# Shaping an antibody against a thioredoxin-like protein

The target is a thioredoxin-like fold domain-containing protein from Campylobacterales, possibly just one domain of it.

Target sequence: MKTILLVSFLFGSILMIKEQSLLKTETMTYEKALAISKQNNKPIMLKLTANNCKFCLKMENEVLSDIGVKSLLDENFITVSFNVDKEALPLNLEKSITPTFVFVDKNEKITSKLPGSWSKKDFIELLNNRI

The binder is an antibody Fv with these starting sequences: VH: QVQLKQSGPGLVQPGGSLSITCTVSGFDFDYSNVHWVRQSPGKGLEWLGVILYGGNPAYNTPFTSRLSINKDNSKSQVFFKMNSLQSNDTAIYYCARNAFDGGSHLAYWGQGTLVTVSA VL: DIQMTQSPVILSVSPGERVSFSCRASQSVLQNLHWYQQRTNGSPRLLIKYANLRESGIPSRFSGSGSGTDFTLSINSVESEDIADYYCQQTERFPFTFGAGTKLELK

Predicted complex (target, then binder):
Amino acid sequence: MKTILLVSFLFGSILMIKEQSLLKTETMTYEKALAISKQNNKPIMLKLTANNCKFCLKMENEVLSDIGVKSLLDENFITVSFNVDKEALPLNLEKSITPTFVFVDKNEKITSKLPGSWSKKDFIELLNNRI
Amino acid sequence: QVQLKQSGPGLVQPGGSLSITCTVSGFDFDYSNVHWVRQSPGKGLEWLGVILYGGNPAYNTPFTSRLSINKDNSKSQVFFKMNSLQSNDTAIYYCARNAFDGGSHLAYWGQGTLVTVSA
Amino acid sequence: DIQMTQSPVILSVSPGERVSFSCRASQSVLQNLHWYQQRTNGSPRLLIKYANLRESGIPSRFSGSGSGTDFTLSINSVESEDIADYYCQQTERFPFTFGAGTKLELK
Repeated sequence: MKTILLVSFLFGSILMIKEQSLLKTETMTYEKALAISKQNNKPIMLKLTANNCKFCLKMENEVLSDIGVKSLLDENFITVSFNVDKEALPLNLEKSITPTFVFVDKNEKITSKLPGSWSKKDFIELLNNRI
Repeated sequence: QVQLKQSGPGLVQPGGSLSITCTVSGFDFDYSNVHWVRQSPGKGLEWLGVILYGGNPAYNTPFTSRLSINKDNSKSQVFFKMNSLQSNDTAIYYCARNAFDGGSHLAYWGQGTLVTVSA
Repeated sequence: DIQMTQSPVILSVSPGERVSFSCRASQSVLQNLHWYQQRTNGSPRLLIKYANLRESGIPSRFSGSGSGTDFTLSINSVESEDIADYYCQQTERFPFTFGAGTKLELK
């Protein structure tokens, strides 16, 4: 982040705004998430999805779209999404049921794995237990 | 309401075969993983295997040569077959499934099928 | 295979007492640990999922705690209907494995 700001400053304000916009539209990588996790002292939540995943859609529509859940995630976690059909998984994670939520600390230790879709009530409690 | 109802025999001769049908009613069978667990005085609760919703089974290693789990989505049925039974296979056999809302916990259990292998 | 060790084998308590059940895994299962109750002639009944989440319909006197290798199920005020066998199960890794159980009985 600071290195990007330094480079942007050298090329003027228009380049800095354009680089910030590109960073906002780019998909979060695991390596970027780990760097942010270390800098901000926040755990990582990996969201593992798949093509044509009915329960992934259920989870998105009923739980992850909720403004309270979004706020809880944005404030306390670094979220990274992976499609297990399109991407290699980090940390030697194996493909399993989807969705799956994997919690990783700043030292790359897996601290929790939550397979499946969850009710909003249960997911909020699960998140709070992992802050 | 999700229900798992089990059928199959109660008495098996040594060396014989066991077949149990687990019929799942209620919710979205096509997206259910169905597990099999047996309970005996000697080994307690023992996980035998699973049929994943995509149709692929996984078996506990000691049973791979004599256990077959299959399903028929049109009938919402899972078929458990085990060959070469001996007296130490006497147990209550359960089918069980994960919850619809997720997880690997076994939220719904069949009533159990008592299987006795007579000497 | 991950061994699940439950202790004690038997818990004898009076109604209204607090009781704790211990479950230990031979290697970390993270929070992929579940507790089941089994009454005489019944099928196992899920009580606690993922170490500390109470299943819907389970009385609030039941609670779970722990992560990694050491887990506890507690009943804060035992009732006569709680007389049963209690089992832990890990689901971190195939094969899924159960503890040998703890029997709860009344004095």

The site centres on a strand and loop running from Ile110 to Ser119. Around them lie a helix carrying Asp122, Glu125, Leu126, Asn129 and Arg130, a loop with Ile97 and Thr98, and the helical residues Lys54 and Phe55.

Antibody residues take H: for the heavy chain or L: for the light, with sequential numbering along each chain; target residues have no prefix. Every structure and outcome here is predicted by computer, and none is measured. Each mutant is built from and compared with the template, the best design so far.

## H:D101E

What does lengthening an acidic side chain in CDR-H3 do? The mutant ranks better and becomes the template. The starting antibody cannot be placed reliably on the target, whereas this one can, with H:Glu101 grazing Ser117, Trp118 and Ser119. The extra reach may help, though such light contact hardly explains the gain.

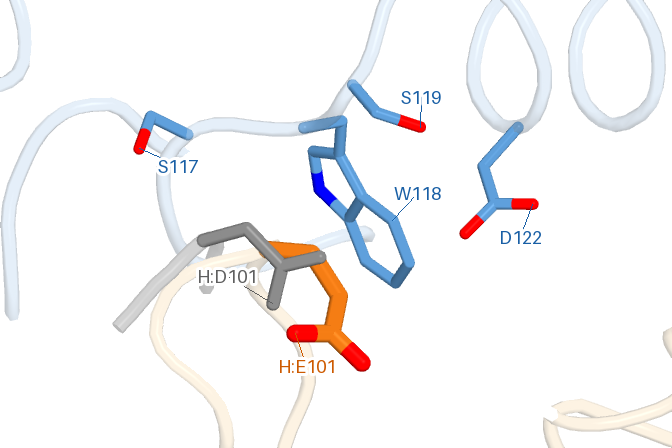
H:D101E near Ser117, Trp118 and Ser119, with the old side chain gray, the new one orange and target residues blue. Throughout, dashed lines are the polar contacts of just the one model drawn; only those that persist from model to model count as bonds in the text.

## H:G102T

Can the neighbouring glycine become threonine? The modelled interface deteriorates, so glycine stays. H:Gly102 makes a backbone hydrogen bond with the backbone of Ser117, while the mutant has no dependable placement. A branched side chain may hinder the close approach that backbone pairing needs.

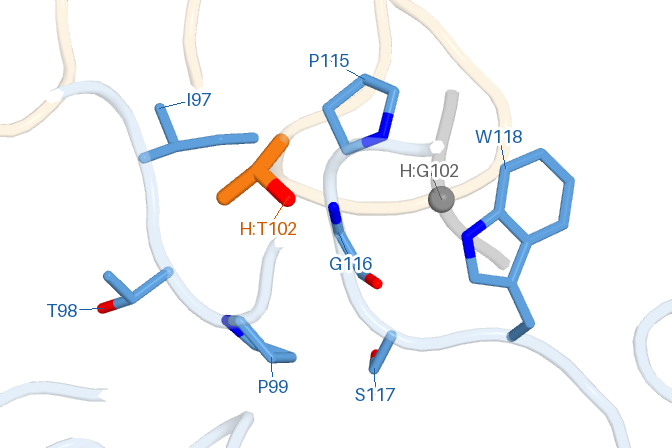
H:G102T laid onto the template's pose, near Pro115, Gly116 and Ser117.

## H:Y53L + L:N52Q

How do leucine in CDR-H2 and a longer amide in CDR-L2 fare? They rank far worse and are dropped. In the template, H:Tyr53 rests against Ile97 and L:Asn52 hydrogen-bonds to Asn129. The mutant's position is uncertain, and either the lost ring or the displaced amide could be responsible.

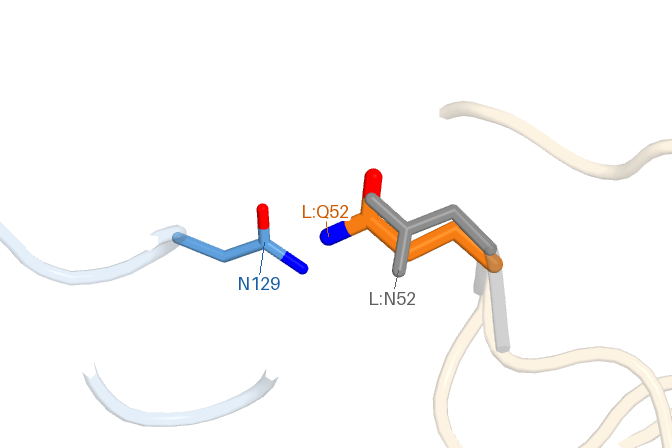
L:N52Q beside Asn129.

## L:L30V + L:Y50F

What if two light-chain side chains are trimmed? The modelled interface deteriorates sharply, and the template stands. L:Leu30 in CDR-L1 lies against Thr111 and Ser112, and L:Tyr50 in CDR-L2 covers Leu114, Pro115 and Trp118. No reliable complex emerges after the change. Valine has less reach and phenylalanine lacks the hydroxyl, but their effects cannot be separated.

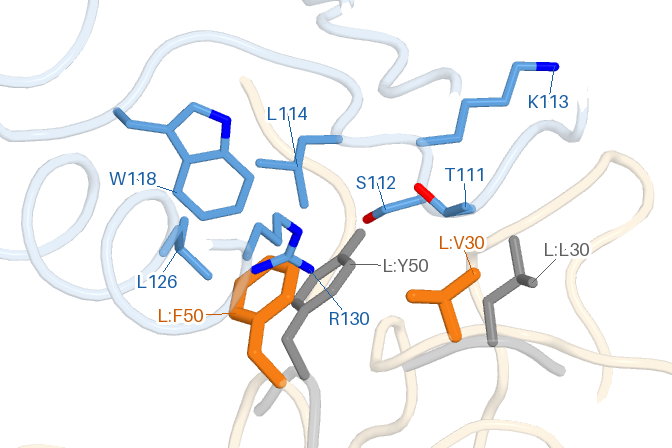
L:L30V + L:Y50F near Thr111, Ser112, Leu114 and Trp118.

## L:N52F

Does an aromatic ring suit this CDR-L2 position? It ranks better and is carried forward. The asparagine's hydrogen bond to Asn129 gives way to packing against Glu125, Leu126 and Asn129, and L:Gln31 now hydrogen-bonds to Asn129 instead. Covering more of the helix, including its hydrophobic leucine, apparently outweighs the lost contact between H:His105 and Trp118.

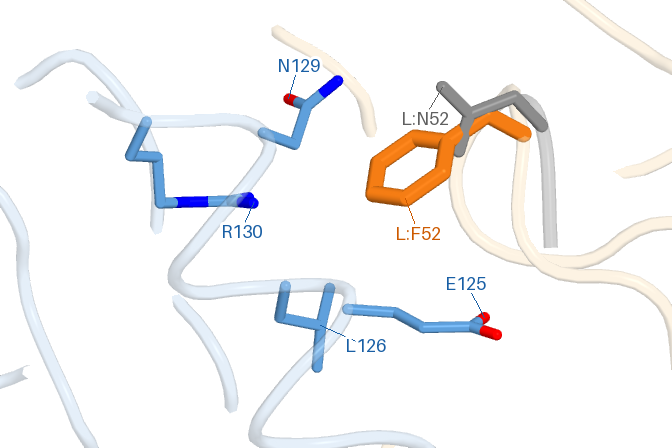
L:N52F beside Glu125, Leu126 and Asn129.

## H:S32D + H:S104L

What follows when serines in CDR-H1 and CDR-H3 become aspartate and leucine? This pair ranks worse and is set aside. Neither serine holds a steady target contact, nor does H:Asp32. H:Leu104 reaches Pro115, but L:Leu53 loses Asp122, so a local gain may be offset elsewhere.

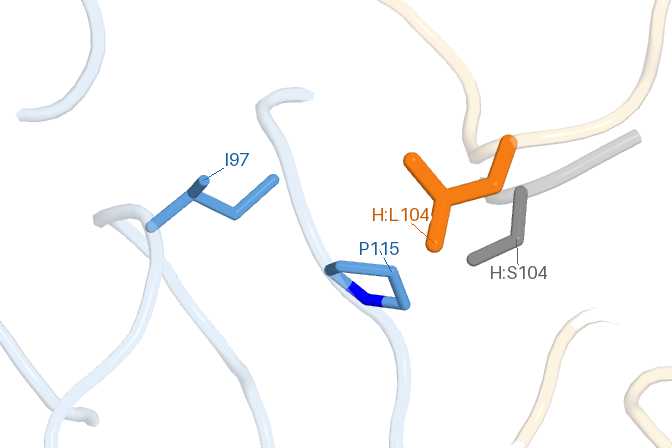
H:S104L near Ile97 and Pro115.

## H:L52W

What does a bulky tryptophan bring to CDR-H2? The ranking is about the same, and the template is kept. H:Trp52 leans on Ile97, whereas the leucine has no consistent partner. An added hydrophobic contact does not automatically make a better design.

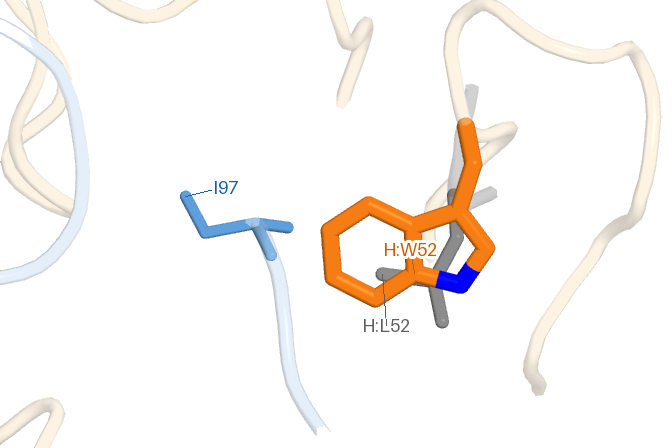
H:L52W beside Ile97.

## H:Y53N + H:S104G + L:L30V + L:F52Y

How do three smaller residues and an added hydroxyl combine? The mutant ranks far worse and is discarded. In the template, H:Tyr53 only brushes Ile97 and H:Ser104 has no steady contact, while L:Leu30 meets Thr111 and L:Phe52 covers the helix. The mutant cannot be placed with confidence. L:L30V has now appeared in two large setbacks, which makes it a suspect without isolating it.

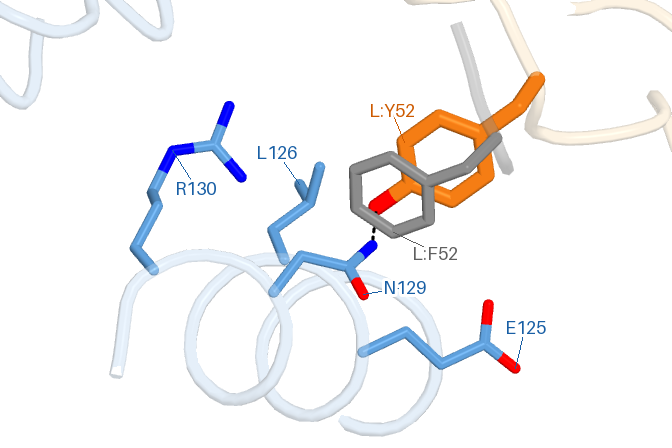
L:F52Y near Glu125, Leu126 and Asn129.

## H:Y31D + H:G54D

What happens with a new aspartate in both CDR-H1 and CDR-H2? The modelled interface improves, and both join the template. Like the tyrosine before it, H:Asp31 sits against Phe55, but it adds a salt bridge to Lys54. Position H:54 has no steady contact before or after. Charge pairing is the likelier explanation, although neither mutation is tested alone.

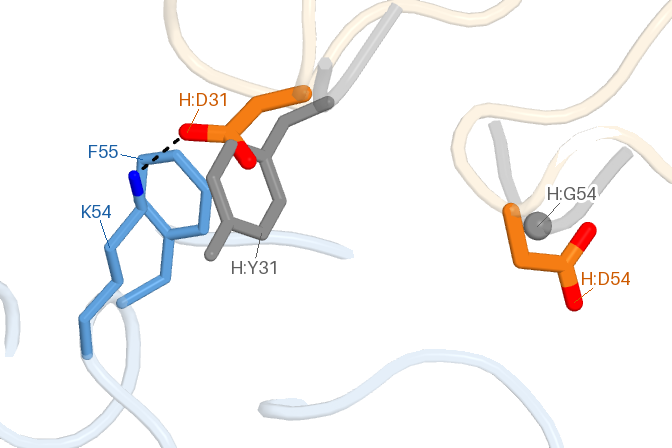
H:Y31D + H:G54D with the target's Lys54 and Phe55.

## H:E101L + L:F52D

Suppose CDR-H3 gives up an acid and CDR-L2 gains one: what results? The design ranks worse, so neither mutation stays. The antibody shifts, with H:Leu101 meeting Phe55 instead of skimming Ser117 to Ser119. L:Asp52 hydrogen-bonds to Asn129 but lacks the ring's contacts with Glu125 and Leu126.

L:Gln31 switches from Asn129 to Ser112, H:His105 regains Trp118, and H:Gly103 loses its backbone bond to Pro115. A small acid plausibly suits this partly acidic, partly hydrophobic helix poorly.

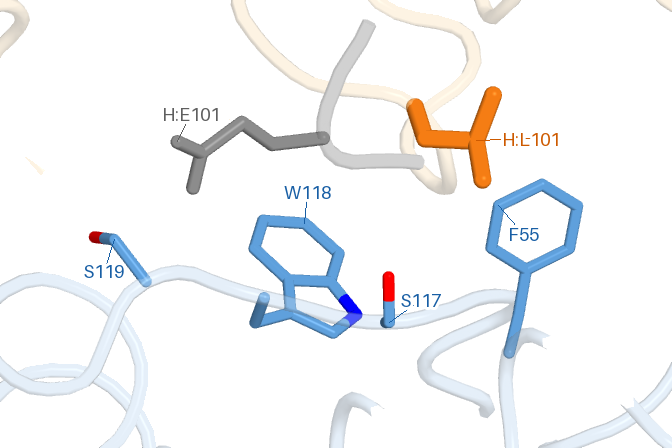
H:E101L near Phe55, Ser117, Trp118 and Ser119.

## H:G103Q + L:L30R + L:F52M + L:L53Y

How does the antibody respond to three larger residues and a flexible methionine? It ranks far worse, leaving the template unchanged. All four original residues make contacts: H:Gly103 bonds to the Pro115 backbone, L:Leu30 lies along Ile110 to Lys113, and L:Phe52 and L:Leu53 cover the helix. Arginine near Lys113 could be repelled, but with no trustworthy model of the complex the cause stays open.

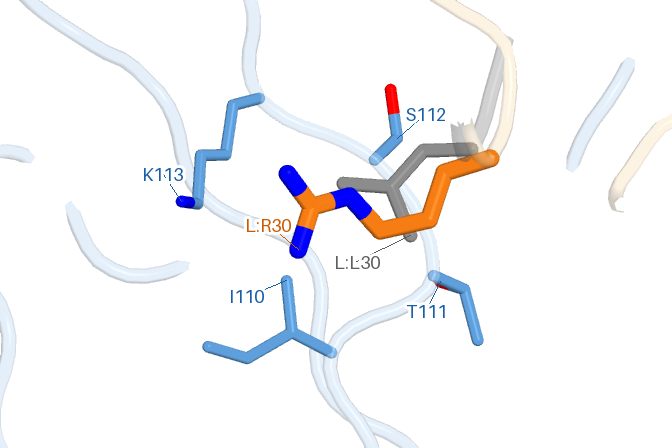
L:L30R laid onto the template's pose, beside Ile110 to Lys113.

## H:G102R + L:L30S

What comes of arginine in CDR-H3 together with serine in CDR-L1? The modelled interface deteriorates greatly, and the pair is dropped. Where H:Gly102 lightly touches Pro115 to Ser117, arginine reaches Phe55 and hydrogen-bonds to the Thr98 backbone. L:Ser30 only grazes the stretch that leucine covers.

The antibody moves, bringing H:Phe100 onto Trp118 and H:Glu101 onto Phe55. Meanwhile H:Gly103 loses its bond to Pro115, L:Tyr50 leaves Leu114 and L:Leu53 leaves Asp122. The new contacts seem a poor trade for the light chain's packing.

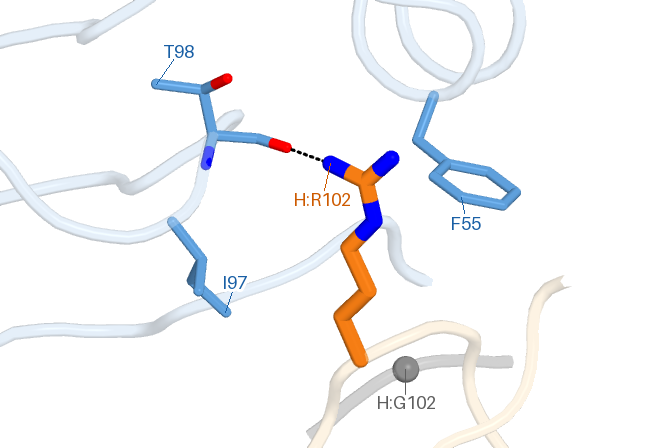
H:G102R near Phe55, Ile97 and Thr98, with the template laid onto the new pose.

## H:F29L

Does it matter if this CDR-H1 ring becomes leucine? The ranking barely moves, and the template remains. Neither residue has a steady contact with the target, which fits the neutral result.

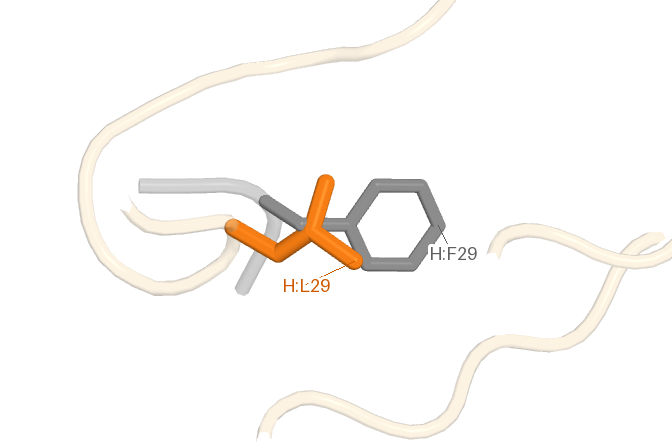
H:F29L, with no target residue close enough to draw.

## L:L30F + L:F52N + L:L53F + L:E92D

What if all three light-chain loops change together? The result ranks far worse and is not kept. In the template, the two leucines and the phenylalanine pack along the strand and helix, while L:Glu92 in CDR-L3 forms a salt bridge with Lys113. The mutant finds no convincing position. The shorter acid may fall short of the lysine, the new rings may crowd the surface, and L:F52N undoes an earlier gain.

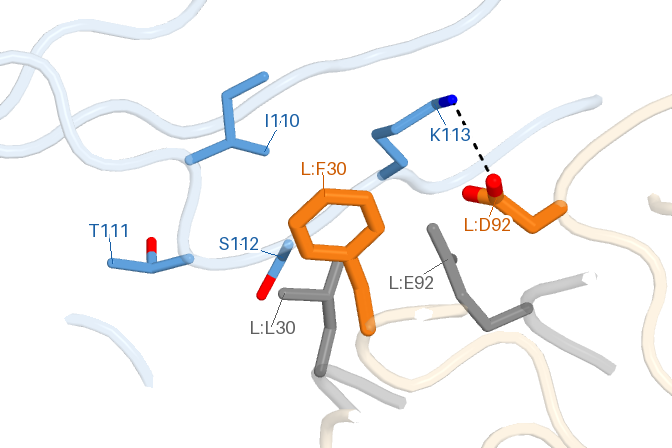
L:L30F + L:E92D near Ile110 to Lys113.

## H:E101T + H:S104K

How does a more positive CDR-H3 fare? The modelled interface deteriorates, so the template holds. H:Thr101 contacts Phe55 in place of the glutamate's light touch on Ser117 to Ser119, and H:Lys104 presses on Pro115, which serine only brushes. H:Gly103 again loses its backbone bond to Pro115, which may contribute.

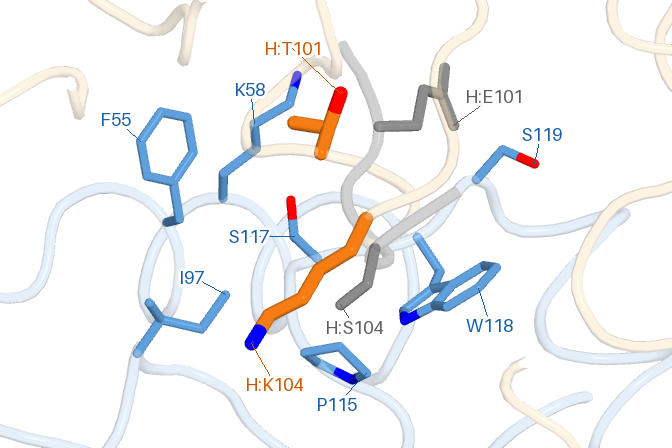
H:E101T + H:S104K near Phe55, Pro115 and Ser117.

## H:S32D + H:N98E + H:S104L + H:L106M

What happens when an earlier pair returns with two more CDR-H3 mutations? This mutant ranks better, and all four enter the template. H:Leu104 packs against Ile97 and Pro115, well beyond serine's slight contact, and takes over the Pro115 backbone bond from H:Gly103. H:Phe100 gains a backbone bond with Ser117, and H:Glu101 reaches Phe55 and Lys58.

The other three positions have no steady target contact before or after. Since H:S32D + H:S104L ranks worse on an earlier template, context seems to matter: H:Glu98 and H:Met106 may reshape the loop, or the aspartates acquired in between may help.

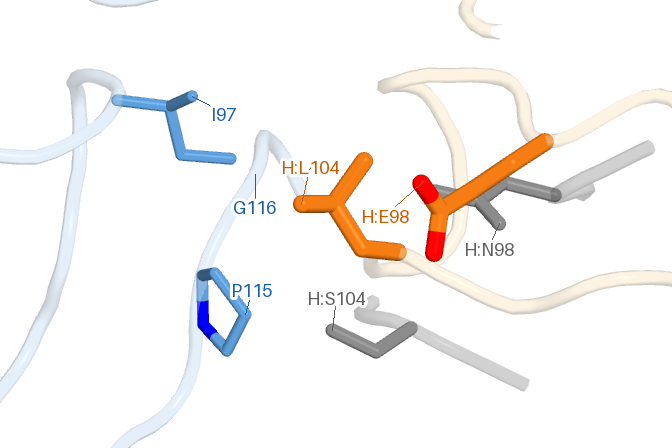
H:S104L + H:N98E with Ile97, Pro115 and Gly116.

## H:F100Y + H:E101Q

What do an added hydroxyl and a neutral amide do in CDR-H3? The modelled interface improves, and both are kept. H:Phe100 lies on Phe55 and Ile97, whereas H:Tyr100 settles against Ser117, Trp118, Ser119 and Asp122, hydrogen-bonding to the last two. H:Gln101 gives up a salt bridge with Lys58, keeps Phe55 and takes over the Ser117 backbone bond from H:100.

H:Tyr53 also gains Phe55, while H:Gly102 and H:Gly103 lose backbone bonds to Ser117, as does H:Leu104 to Pro115. The tyrosine's polar contacts may repay these losses, though the credit belongs to the pair.

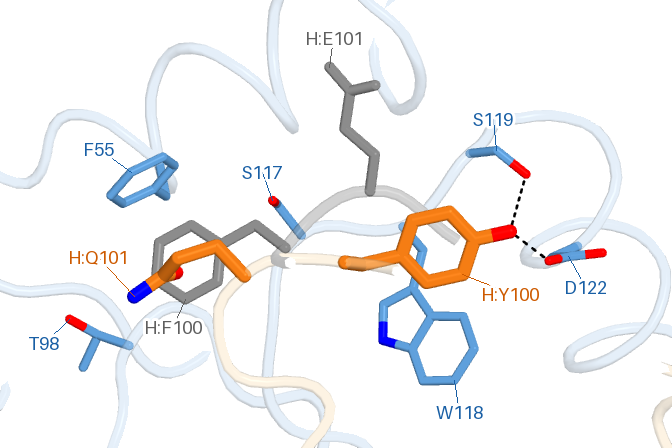
H:F100Y + H:E101Q near Phe55, Ser117, Ser119 and Asp122, with the previous template laid onto the new pose.

## What this target wants from a binder

This last mutant is the best overall, ranking far better than the start, with a confidently predicted interface. It carries H:Y31D + H:S32D + H:G54D + H:N98E + H:F100Y + H:D101Q + H:S104L + H:L106M + L:N52F.

Final sequences: VH: QVQLKQSGPGLVQPGGSLSITCTVSGFDFDDDNVHWVRQSPGKGLEWLGVILYDGNPAYNTPFTSRLSINKDNSKSQVFFKMNSLQSNDTAIYYCAREAYQGGLHMAYWGQGTLVTVSA VL: DIQMTQSPVILSVSPGERVSFSCRASQSVLQNLHWYQQRTNGSPRLLIKYAFLRESGIPSRFSGSGSGTDFTLSINSVESEDIADYYCQQTERFPFTFGAGTKLELK

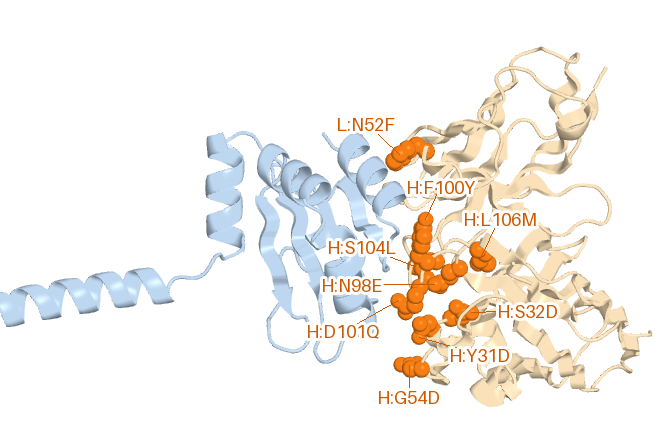
The final complex, with the target pale blue, the binder pale orange and side chains that differ from the start as orange spheres.

In the light chain, the predictions favor hydrophobic and aromatic cover: L:Leu30 along Ile110 to Lys113, L:Tyr50 over Leu114, Pro115 and Trp118, and L:Phe52 and L:Leu53 around Leu126. Polar partners complete this surface. L:Glu92 and the framework's L:Lys49 form salt bridges with Lys113 and Asp122 respectively, L:Gln31 hydrogen-bonds to Asn129 and Arg130, and L:Asn32 to the Lys113 backbone.

In the heavy chain, they favor an acid at H:31 facing Lys54, an aromatic ring at H:53 on Phe55, tyrosine at H:100 reaching Ser119 and Asp122, glutamine at H:101 with its backbone paired to Ser117, and leucine at H:104 on Ile97.

They argue against replacing H:Gly102 with something bulkier. Every mutant that replaces L:Leu30 or L:Phe52 also ranks worse, although always alongside other mutations. Above all, they disfavor adding a contact at the cost of the light chain's packing along the strand and helix.